User: The target is a thioesterase from Gammaproteobacteria: MIEHRSQIEFQVPFFDVDSMHIAWHGHYAKYFELARCQLLEELGHDYDAMAASGFSWPIVDLRVRYMRSLTFKQWVRVTATLKRWDQQLRIAYRVRDRDSGASLARGSTLQVPVEIESGQRYPDTPDAVRAALARFAQRS
The starting design is an 81-residue minibinder: MRLLNYDESLELARRAYRKAVRAGDRRMVRLALGYMADLAWDFKPRELEAELRKFLTPEQMEELSDFAEANSEEFYRFAEQ

The predicted pose of the binder on its target:
């Protein structure tokens, strides 16, 4: 049994850094989102599919631990690992220097399903999630 | 490859930990502890964090978590035997 994990790589762009050439701490949510979108696409149930099933999945908790700064032109790898997907979606993130492997930051997001039409938090696992996880399990 | 929920992941990790200890496999003990440290960080379960903190510092938990994340395939191969 293997946790599903996606990754992206990018070079820290100029407009993400401050006058000290250090990435602003708020951009990490953007970096996590890019990795999360890749993960969800690989699972076959991305944000378009979620909306088509009648649910939005707003983030209700974001955690970041900053260990070392990201600097202009640094190559980084961001991994997103699926930790839970039932009536909650929890994803863990790790930011590493692509070249050295050094751990630079880690994070976590928690999302909950909200019915688009009613705006109400859905207290159970949407059927589309059950179907997506079943397909993922069969693929392996 | 089936996605494990939190409870299944914790059970897998505790089994792997006990198996590694019985075998004297120090590397795998570190991987299992790191996997549990990841679960504690990701899910913030009070019981698991408190249990690990009895003998690990926060710095050790971070180091083990990093080690386990980097070697996750090795851990899963061991845990699934």
How does it sit on the target?

Reply: Its helices 2 and 4 lie against strands rich in arginine. Binder D38, E62, D66 and E69 form salt bridges there, while binder W41 and F43 rest against basic side chains. Every structure and binding effect discussed here is a computational prediction, not a measurement. Each design is built on and compared with the best so far, called the reference.

User: Would S9K hurt the binder's grip on the target?

Reply: No, predicted binding holds steady. In helix 1, S9 has no stable partner, whereas lysine forms a salt bridge with target E3. That pairing brings no clear benefit, so the starting design remains the reference.

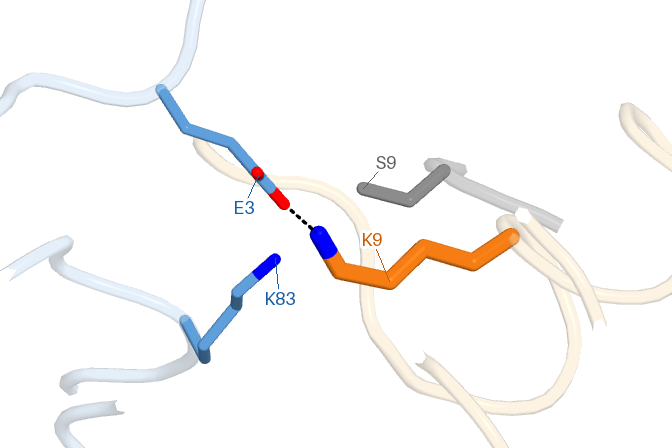
S9K beside target E3 and K83, with the old side chain gray, the new one orange and target residues blue. Only one of the repeated predictions is pictured each time, with dashes for its possible hydrogen bonds; the description keeps to bonds found in a majority of the models.

User: Is binding gained or reduced with W41L/K44R?

Reply: Reduced, by prediction. W41 in helix 2 covers target R63, R65 and R106 through S108, and loop residue K44 pairs with target D61. The variant cannot be placed reliably. Leucine may cover too little of that surface, but the substitutions are not separated.

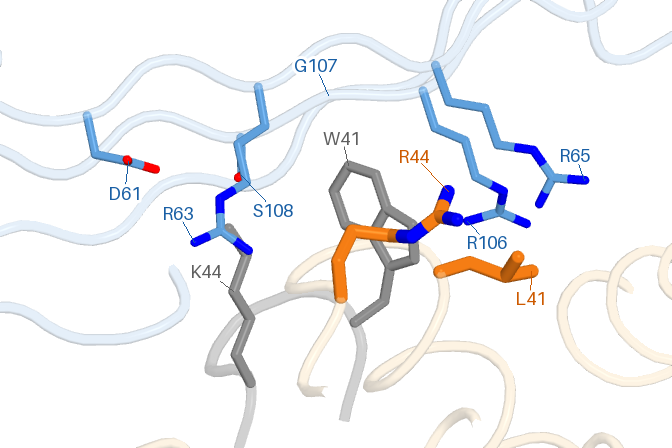
W41L/K44R with target D61, R63, R65 and R106 through S108.

User: Label L3E/E69S/Y76F as gain, loss or neutral for binding.

Reply: A large predicted loss, with no dependable bound structure. In the reference, loop residue L3 touches target L82 and L133, while in helix 4, E69 pairs with target R5 and R96 and Y76 hydrogen-bonds to target E3. Charging a hydrophobic contact or removing an acid could each be costly.

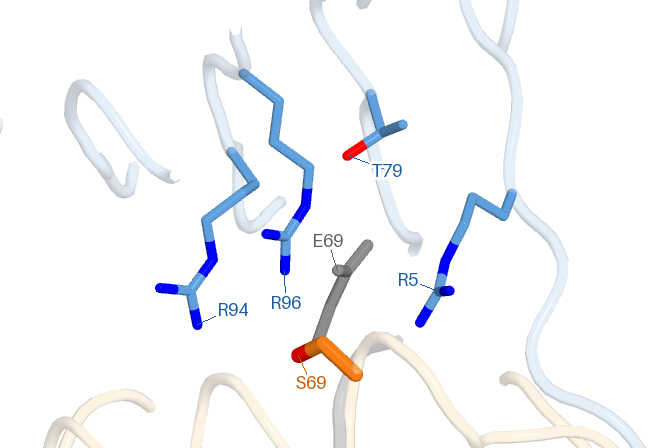
E69S laid onto the reference pose, near target R5, R94 and R96.

User: Would D42V/E69L/E80D weaken the grip?

Reply: Yes, predicted binding falls sharply, and the binder's position becomes uncertain. D42 in helix 2 pairs with target K83 in the reference, whereas E80 in helix 4 only grazes target I2. Making both D42 and E69 hydrophobic probably suits their basic surroundings poorly.

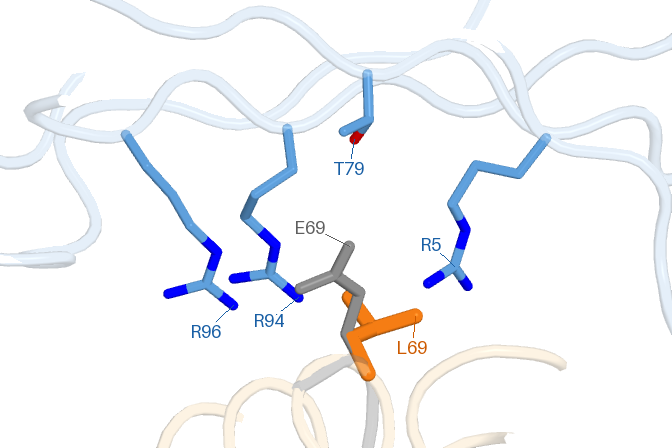
E69L laid onto the reference pose, near target R5, R94 and R96.

User: Does Y76F alone raise or lower binding?

Reply: Neither; the prediction is about the same. Phenylalanine loses the hydrogen bond to target E3 but still rests against it, touching target M1 in place of I2. The hydroxyl seems dispensable, which points to L3E, E69S or both in the earlier triple substitution. The reference stays.

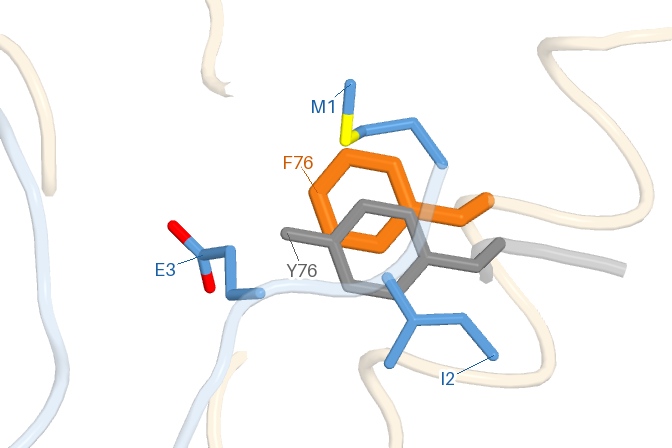
Y76F with target M1, I2 and E3.

User: Is D38A a gain, a loss or neutral?

Reply: A large computed loss. D38 in helix 2 forms salt bridges with target R94 and R106. Alanine cannot, and no convincing binding arrangement emerges, suggesting that this carboxylate anchors the helix.

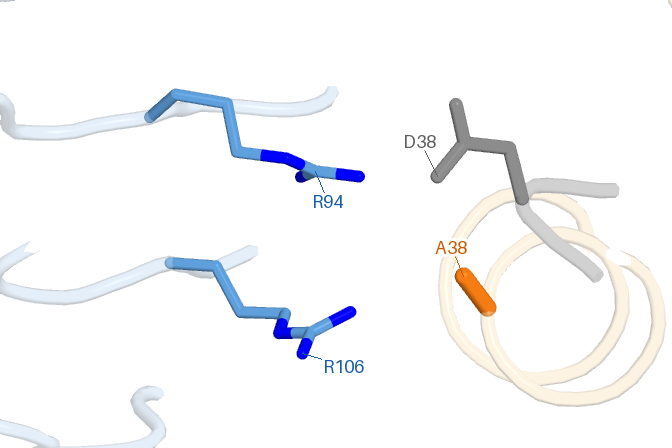
D38A with target R94 and R106.

User: Would E69D hurt binding?

Reply: No, it is predicted to improve it. The shorter acid keeps the salt bridges to target R5 and R96 and adds one to R94, perhaps because it holds the charge in a better spot. Elsewhere, binder S65 gains a backbone hydrogen bond with target R94. This design becomes the reference.

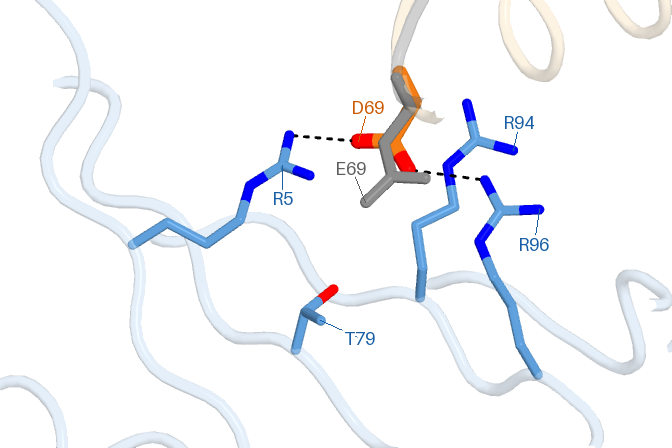
E69D with target R5, T79, R94 and R96.

User: Is binding gained or reduced with W41L/D42Y?

Reply: Greatly reduced in the prediction, which offers no trustworthy placement. Helix 2 gives up both the ring lying across target R63, R65 and R106 and the acid paired with target K83. Either loss, or tyrosine's bulk, could be responsible.

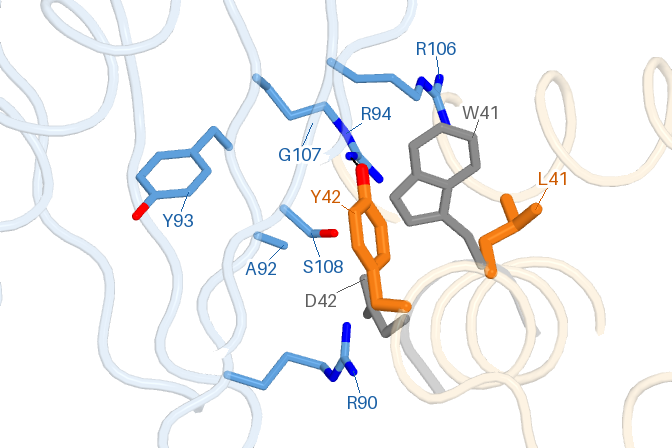
W41L/D42Y with target R90, A92, R94 and R106 through S108.

User: How would you label F43H: gain, loss or neutral?

Reply: A predicted loss. F43 in helix 2 leans on target K83 and R84, while histidine keeps no lasting contact. The smaller, more polar ring probably fits the hydrocarbon stems of those side chains less well.

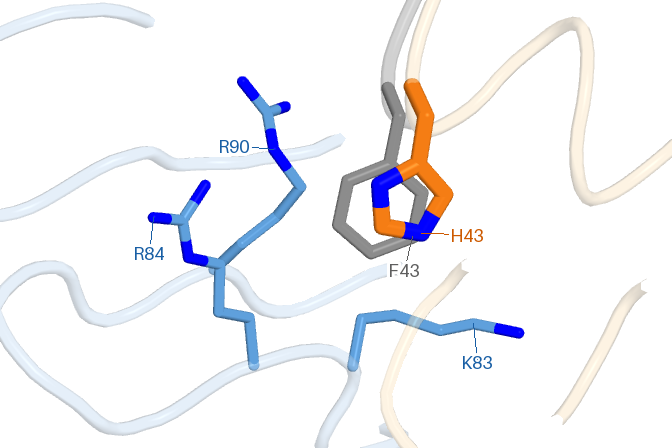
F43H with target K83, R84 and R90.

User: Would S9K/W41F/A70K loosen the binder's hold?

Reply: No, modelled binding improves. K9 adds a salt bridge to target E3 and a hydrogen bond to the backbone of target K83. F41 preserves tryptophan's packing and its backbone hydrogen bond with target R63. In helix 4, K70 lies along target R96, which alanine hardly reaches, despite their like charges. No single substitution can take the credit, and all three enter the reference.

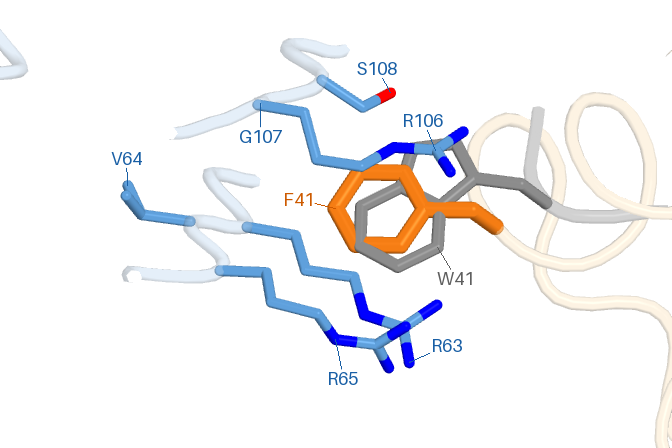
W41F with target R63, R65 and R106 through S108.

User: Does binding rise or fall with D42P?

Reply: It is expected to fall. D42 makes backbone hydrogen bonds with target R90 and S108, which proline merely brushes, and neighbouring binder F41 loses its bond with target R63. Proline lacks an amide hydrogen and restricts the backbone, so it may distort this end of helix 2.

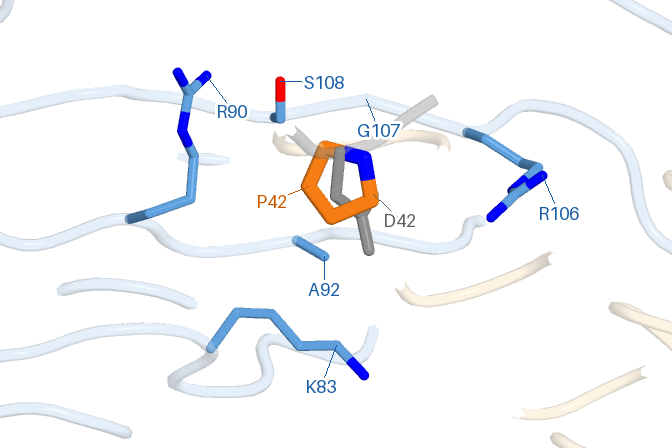
D42P with target K83, R90, A92 and S108.

User: Gain, loss or neutral for L4S/Y35N/Y76R?

Reply: A large predicted loss. Loop residue L4 and Y35 in helix 2 only skim the target, while Y76 sits against target I2 and E3. None of their replacements holds a contact, and the binder shifts, losing hydrogen bonds with target K83 and S108. The contacts do not show which substitution drives the shift.

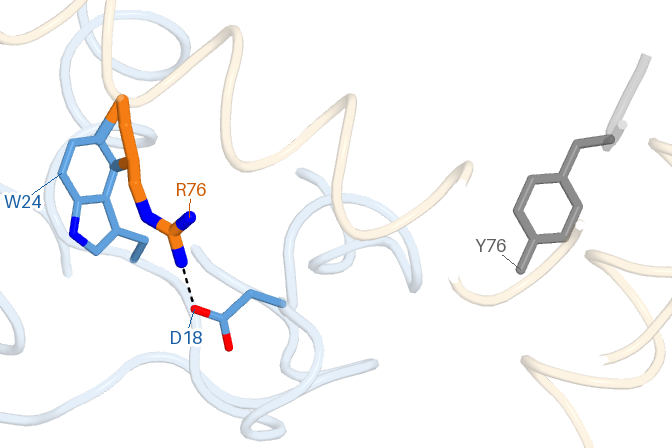
Y76R near target D18 and W24, with the old binder laid onto the new pose.

User: Would R2S/D69K hurt the grip?

Reply: Yes, predicted binding is far weaker, with no reliable docking arrangement. Loop residue R2 has no regular partner to lose, but D69 sits among target R5, R94 and R96. Repulsion from reversing that charge is the likelier cause, though it is not isolated.

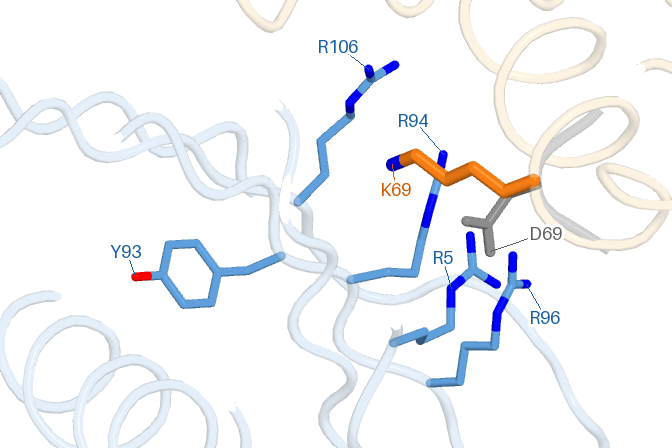
D69K laid onto the reference pose, near target R5, R94 and R96.

User: Is binding gained or reduced with K44R/P45D?

Reply: Gained, by a wide predicted margin. In the loop after helix 2, arginine keeps lysine's salt bridge to target D61 and its packing against target R63, and now also presses against D61. Position 45 makes no steady contact either way, although replacing proline might let the loop settle differently. Their shares are unresolved, and both join the reference.

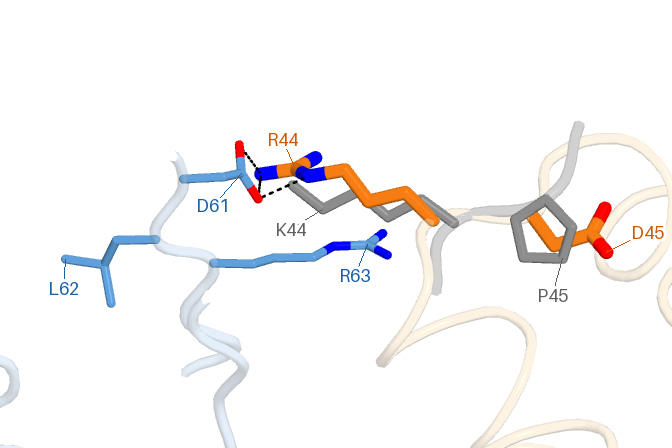
K44R/P45D with target D61, L62 and R63.

User: Classify R2Q as gain, loss or neutral.

Reply: Neutral, as computed. Either side chain at this loop position only grazes target M1, so there seems little to gain or lose. The reference keeps R2.

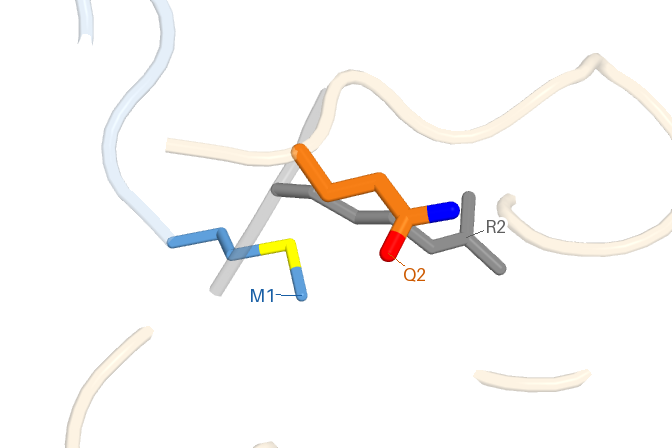
R2Q with target M1.

User: Would F41V weaken binding?

Reply: Yes, the predicted drop is large. F41 spans target R63, R65, R106 and G107, whereas valine scarcely reaches R106 and loses the backbone hydrogen bond with R63. A short, branched side chain apparently cannot replace a flat ring here.

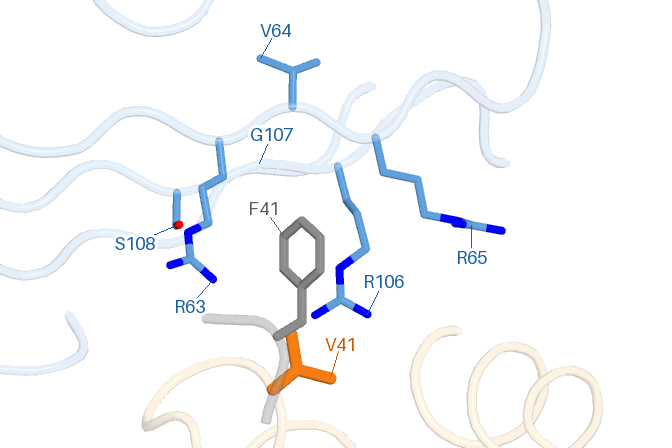
F41V with target R63, R65 and R106 through S108.

User: Which design comes out best overall?

Reply: The one carrying S9K/W41F/K44R/P45D/E69D/A70K, predicted to bind far better than the start, with a confidently modelled interface: MRLLNYDEKLELARRAYRKAVRAGDRRMVRLALGYMADLAFDFRDRELEAELRKFLTPEQMEELSDFADKNSEEFYRFAEQ

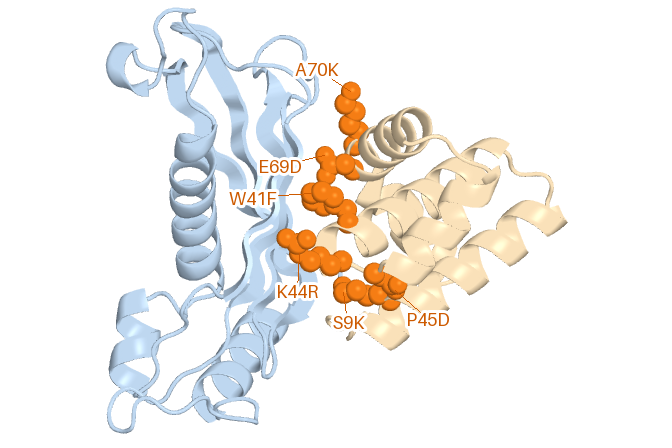
The whole final complex, with the target pale blue, the binder pale orange and side chains that differ from the start as orange spheres.

User: What does this target want from a binder?

Reply: The predictions favor acids facing its arginines. Binder D38 pairs with target R94 and R106, and at binder position 69, aspartate does better than glutamate among target R5, R94 and R96. Binder E62 and D66 extend that network, though neither is varied.

They also favor aromatic rings against the long basic side chains, with phenylalanine or tryptophan at binder position 41 and phenylalanine at 43. Between them, D42 maintains backbone hydrogen bonds. R44 facing target D61 is favored together with D45, and K9 and K70 together with F41.

The predictions argue against removing or reversing the central acids, putting an aliphatic residue at binder position 41, or placing proline at 42 or histidine at 43. Binder position 2 and the hydroxyl of Y76 appear more forgiving.